# Varying a nanobody against a DUF2188 protein

The target is a DUF2188 domain-containing protein from the bacterium Phenylobacterium. Its binding site combines strands and loops carrying nonpolar side chains with a partly acidic stretch of helix.

Target sequence: MAQPVQLEIRVRNGAWILQRDGDDVRPYGHADEAVHDAVRLAHDLIHTGQPAEVRLEAAAGKLIEVDLAEPGRVAGADGGEERSAVVPDRSPSA

Starting nanobody sequence: QVQLQESGGGLVQAGGSLRLSCAASGFTFSDFEMGWYRQAPGKEREFVAAILRGGLTIYADSVKGRFTISRDNAKNTVYLQMNSLKPEDTAVYYCAAAGIIDGTLVEYWGQGTQVTVSS

The predicted pose of the binder on its target:
């Protein structure tokens, strides 16, 4: 079975760094930005037949797996799973 | 200056529920990723749940389906609703905030609140 592409978001040098199989791709100022890009990349890879996983470094140095079917939708093509995005009509509950 | 103040901990029987709150001040709460971590005696601090500034949630496998993290940016508060509690959930629970200020990663931590689940 092919090894999944590892999309990891790690904290380094004052930034959230997206890595692909250990190679730095780009820095982000916020973790959610990195996660959104990583999930989009994972979905694109999976669409082409390449397994992929997304992990985020939590505090205390632990990598945690991000569900690729997380809440939030992107308008457009779906492969039977919702694409990760914040739903535009989601408002603060207060 | 910066404060994270947890509340809502206590003693509860297995199968019970608790809701933790963490009130924040001294930073721009809505720009920060918020999370809950826990530490049992003699063990390393472990991740429980996170809610990113855009609302995306991430859970540790051990709590998925039982715990729910949420945030209220108007009240500068993050919550952890803990249902179906088990003795292994016994720990000090810490609120944490992470963000980038002026190109520097900052992490802020609360003092912790004790949760004890009796069998």

Numbering runs sequentially along each chain and follows no antibody scheme. All structures and binding outcomes here are computed, not measured. Each variant is built from and compared with the parent sequence, the best design up to that point.

## L52S and I58L

Together, the CDR2 substitutions L52S and I58L are predicted to weaken binding greatly. In the parent sequence, binder L52 rests on target D32 and V35, and binder I58 lies against target I64. The variant cannot be placed reliably on the target, and neither substitution can be blamed alone.

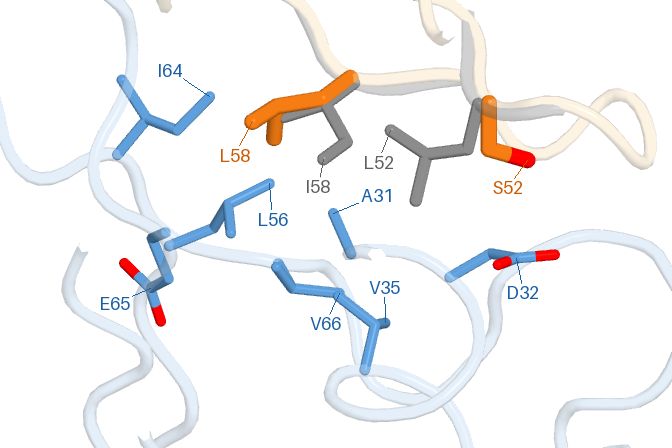
L52S and I58L overlaid on the parent pose, with old side chains gray, new ones orange, and target residues including D32, V35 and I64 blue. Each close-up shows one of several predicted models, with close polar atoms joined by dashes; the description keeps to bonds found in a majority of the models.

## L52T

On its own, L52T is predicted to weaken binding sharply. No dependable pose emerges for the variant. Threonine is shorter and more polar than leucine, so it probably cannot reproduce the packing against target D32 and V35.

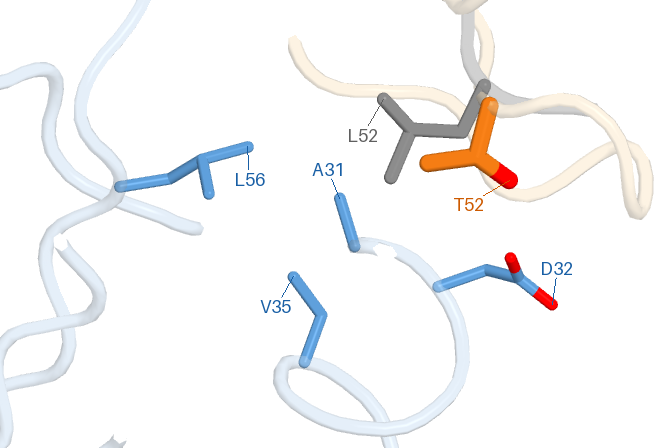
L52T beside target A31, D32, V35 and L56.

## E33D

The CDR1 substitution E33D is predicted to strengthen binding and joins the parent sequence. Binder E33 touched target A31 and hydrogen-bonded to its backbone. The shorter aspartate does neither, yet remains near the like charge of target D32.

As the pose shifts, binder R45 and L56 gain backbone hydrogen bonds to target K62 and D32 respectively. Binder L52 leaves target V35, and binder R53 loses its packing and salt bridge with target D32. This mixed exchange does not clearly explain the gain.

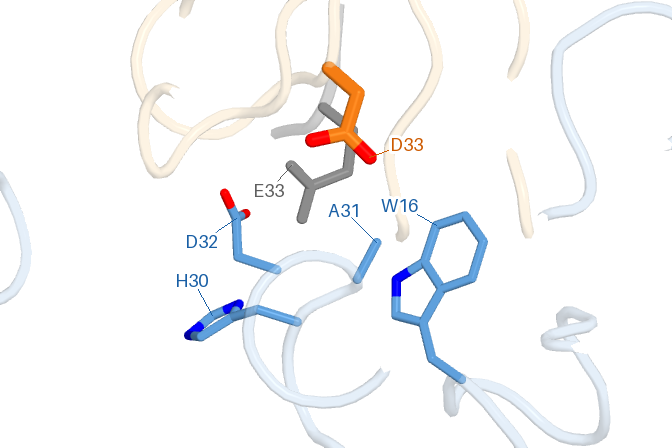
E33D beside target W16, H30, A31 and D32.

## G103R

A large predicted weakening of binding follows from G103R in CDR3. The glycine shared a backbone-to-backbone hydrogen bond with target G14, whereas the variant has no credible pose. So close an approach may leave little room for a side chain.

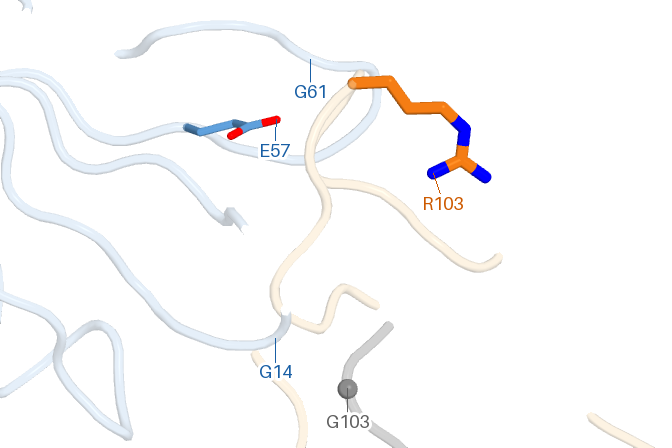
G103R overlaid on the parent pose, with target G14, E57 and G61.

## L52F

L52F is predicted to weaken binding severely. Phenylalanine touches target A31, D32 and L56, just as leucine did, but the nanobody moves and binder R45 and L56 lose their backbone hydrogen bonds. The ring may be too bulky here, and a new salt bridge from binder E44 to target K62 does not compensate.

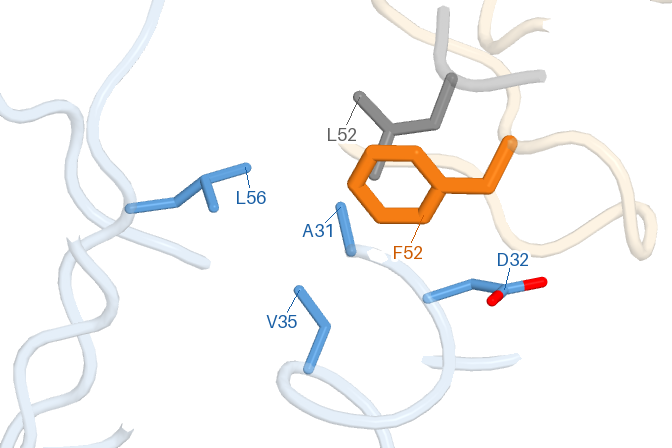
L52F among target A31, D32, V35 and L56.

## L56R

With L56R in CDR2, binding is predicted to weaken greatly. Binder L56 lay against target V35 and made a backbone hydrogen bond to target D32. The variant's placement is uncertain, plausibly because a long, charged side chain is a poor partner for valine.

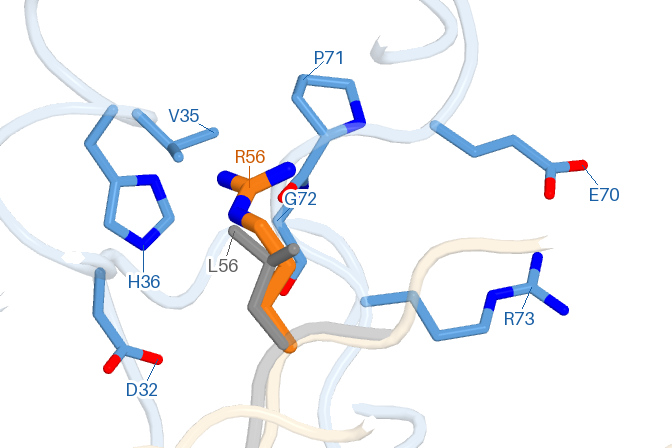
L56R overlaid on the parent pose, with target residues including D32, V35 and R73.

## I100Y

In CDR3, I100Y is predicted to weaken binding substantially. Isoleucine spanned target V11, G14, A15 and W16, while tyrosine reaches only G14, suggesting that its ring fits this patch poorly. In the altered pose, binder R53 gains salt bridges, but binder G54 and L56 lose their backbone hydrogen bonds to target D32.

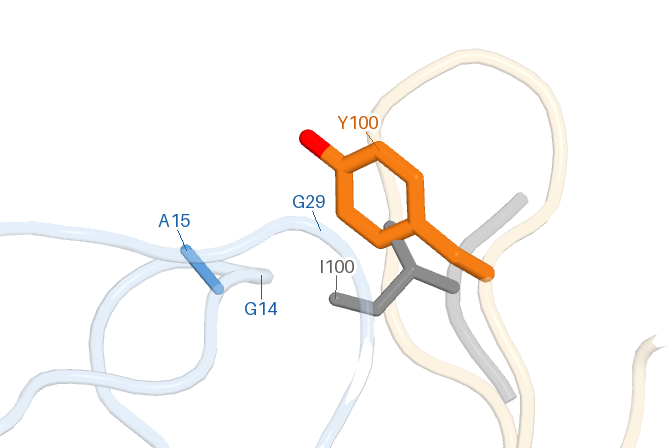
I100Y near target G14, A15 and G29, with the parent overlaid on the variant's pose.

## G99A and I100L

The CDR3 pair G99A and I100L is predicted to strengthen binding, and both are carried forward. Binder position 99 has no persistent target contact before or after. Binder L100 keeps the packing on target G14, A15 and W16 but gives up V11.

The pose adjusts, and binder R53 gains packing on target D32 and salt bridges to target D32 and E33. The same contacts appeared with I100Y, so they cannot be the whole explanation. Alanine may stiffen the loop, or leucine may fit better, but this variant cannot separate the two.

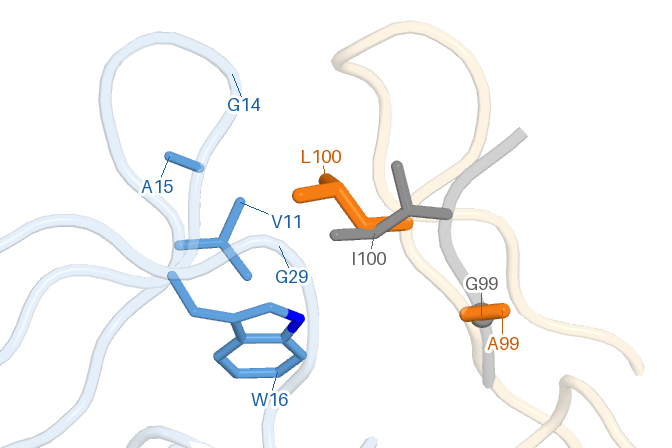
G99A and I100L near target V11, G14, A15 and W16, with the parent overlaid on the variant's pose.

## L100I and G103S

Combining L100I with G103S is predicted to weaken binding greatly. Binder L100 covered target G14, A15 and W16, and binder G103 only grazed G14. The variant yields no trustworthy pose. Isoleucine was tolerated at 100 earlier and G103R also fared badly, so suspicion falls on losing the glycine, though serine is not tested alone.

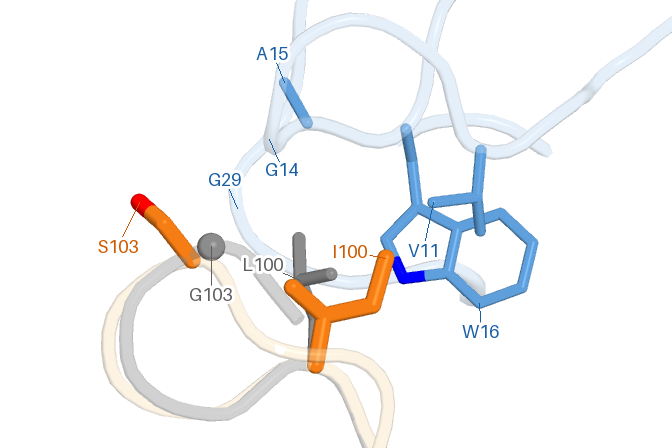
L100I and G103S overlaid on the parent pose, with target V11, G14, A15 and W16.

## G55T

The CDR2 substitution G55T leaves predicted binding essentially unchanged and is not kept. Neither residue holds a steady contact with the target, which may explain the tolerance. The pose does move, costing binder G54 its backbone hydrogen bond to target D32.

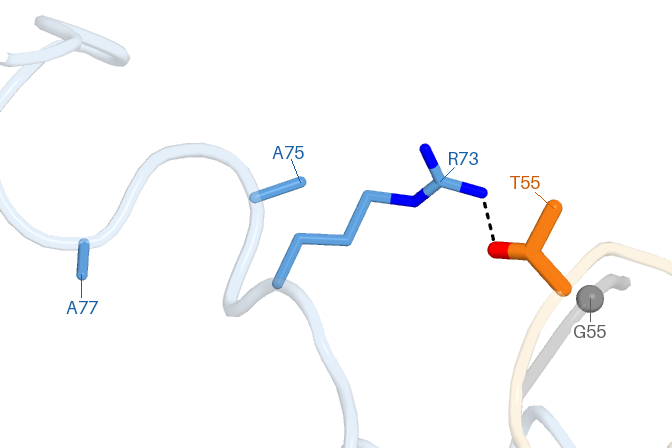
G55T with target R73, A75 and A77.

## R53W

Predicted binding is about the same with R53W in CDR2, so the parent sequence retains arginine. That arginine hydrogen-bonds to target H30, packs against H30 and D32, and forms salt bridges with target D32 and E33.

Tryptophan gives up the salt bridges but still rests on H30. In the shifted pose, binder W53 and G55 make backbone hydrogen bonds to target D32, and binder L52 reaches target A31. These gains may offset the lost charge pairing.

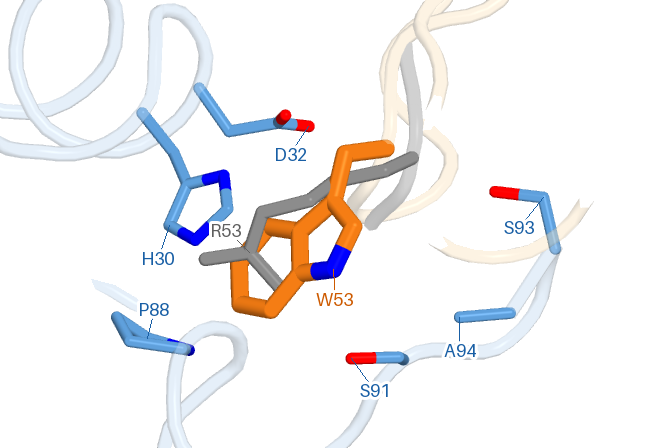
R53W near target H30 and D32, with the parent overlaid on the variant's pose.

## A98M

A98M in CDR3 is predicted to strengthen binding and enters the parent sequence. Alanine had no lasting target contact. With some movement of the nanobody, methionine lies against target W16, E57, A58 and A59. Its long, flexible, nonpolar side chain probably fills space that alanine left empty.

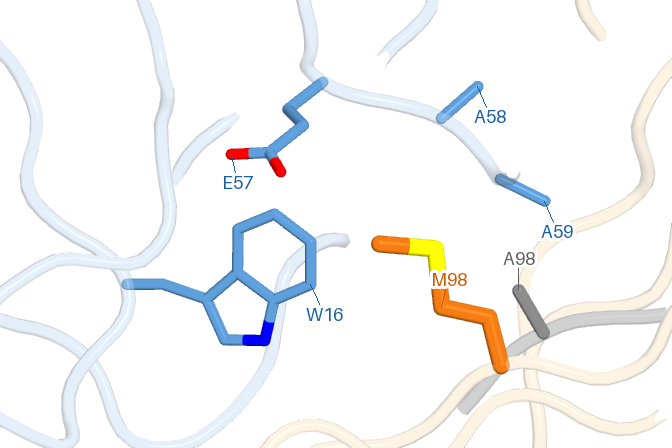
A98M beside target W16, E57, A58 and A59.

## I58N and E107K

Binding is predicted to weaken sharply when I58N in CDR2 accompanies E107K in CDR3. Binder I58 sat against target I64 and V66, while binder E107 touched target A59 and hydrogen-bonded to the backbone of A60. The variant has no reliable pose. Asparagine is polar, and lysine's side chain cannot accept a hydrogen bond, so either could contribute.

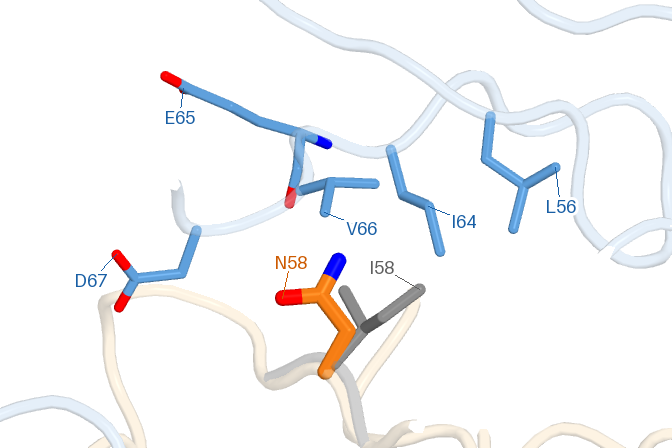
I58N overlaid on the parent pose, with target residues including I64, E65 and V66.

## I58T

I58T alone is predicted to weaken binding. Threonine exchanges the packing on target I64 and V66 for a hydrogen bond to the backbone of target E65. Covering these nonpolar side chains appears to be worth more than the new polar contact.

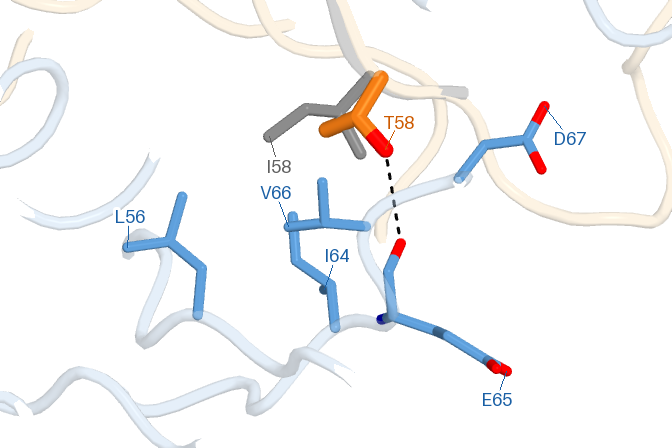
I58T beside target L56, I64, E65, V66 and D67.

## L52F in the current parent sequence

Now alongside A98M, G99A and I100L, L52F is predicted to weaken binding. Leucine touched target D32 and L56, and phenylalanine adds A31 and V35 while the pose shifts. Wider contact need not mean better fit: taken with the earlier variants, this suggests that position 52 suits a medium-sized aliphatic side chain.

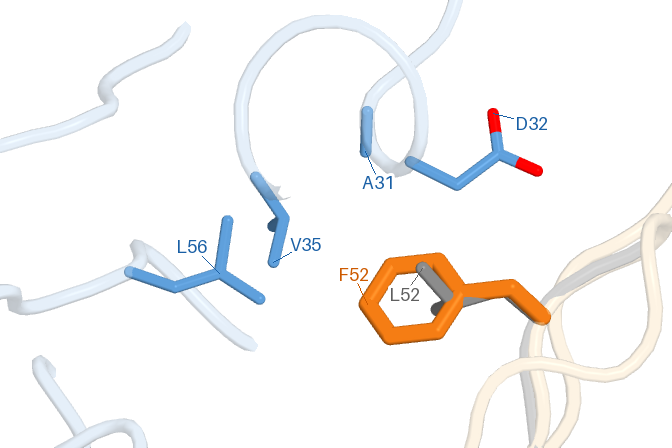
L52F near target A31, D32, V35 and L56, with the parent overlaid on the variant's pose.

## L56D

L56D is predicted to weaken binding severely. Binder leucine rested on target V35, but aspartate finds no stable contact and the nanobody moves. Since arginine also fared badly, the likely problem is the loss of nonpolar packing, whichever charge replaces it.

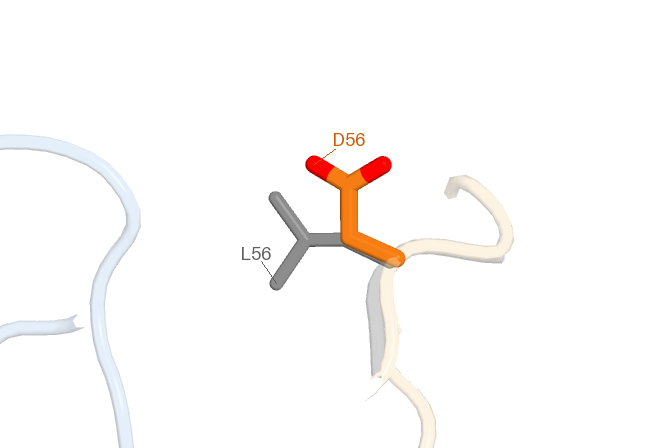
L56D with the parent overlaid on the variant's pose and no target residue within drawing distance.

## M98F

For M98F, the prediction is much weaker binding. Of methionine's partners, target W16, E57, A58 and A59, phenylalanine keeps only A59. Binder E107 also lets go of target A59 and A60, and binder R45 loses its backbone hydrogen bond to target K62. The rigid ring probably displaces the nanobody where methionine can bend to fit.

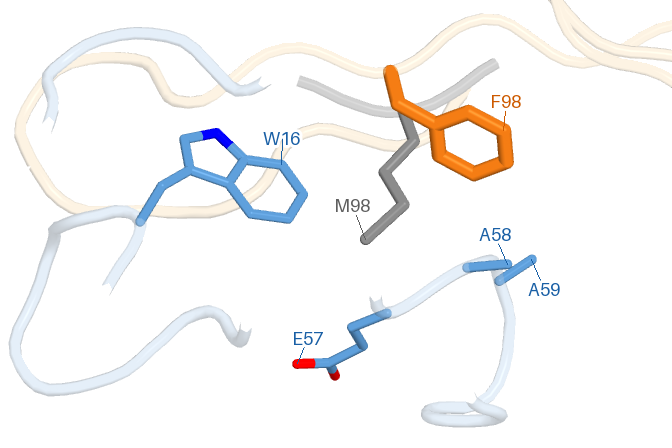
M98F beside target W16, E57, A58 and A59.

## L105Y and E107K

The CDR3 substitutions L105Y and E107K together are predicted to weaken binding greatly. Binder L105 lay against target V11, and binder E107 engaged target A59 and A60. No convincing pose is found for the variant. Both variants containing E107K fare badly, which casts doubt on the charge reversal without isolating it.

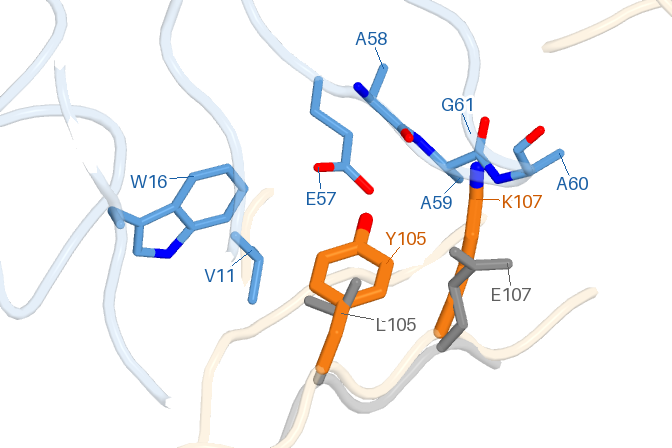
L105Y and E107K overlaid on the parent pose, with target residues including V11, A59 and A60.

## The resulting design

The best design carries E33D, A98M, G99A and I100L. It is predicted to bind far more strongly than the starting nanobody, and its interface is modelled with confidence.

Final sequence: QVQLQESGGGLVQAGGSLRLSCAASGFTFSDFDMGWYRQAPGKEREFVAAILRGGLTIYADSVKGRFTISRDNAKNTVYLQMNSLKPEDTAVYYCAAMALIDGTLVEYWGQGTQVTVSS

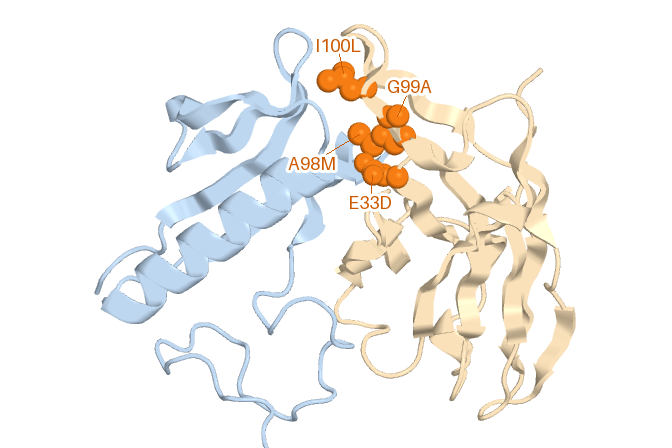
The whole final complex, with the target pale blue, the binder pale orange and side chains that differ from the start as orange spheres.

## What this target wants from a binder

The predictions favor nonpolar, nonaromatic side chains at the main CDR packing positions. In CDR3, binder M98 reaches target W16 and E57 to A59, L100 covers target G14 to W16, and L105 meets target V11. In CDR2, binder L52 and L56 rest on the target helix, while I58 covers target I64 and V66. Binder framework residues Y37, F47 and W109 add packing, though they are never varied.

Among the binder's polar residues, the predictions favor aspartate over glutamate at 33 and support keeping E107 by the backbone of target A60. Binder R53 pairs with the acidic helix, although tryptophan does about as well. Alanine at 99 is supported only together with L100.

The models argue against aromatic rings at binder positions 52, 98 and 100, small polar residues at 52 and 58, and either charge at 56. They also favor leaving glycine at 103, where the binder passes close to target G14.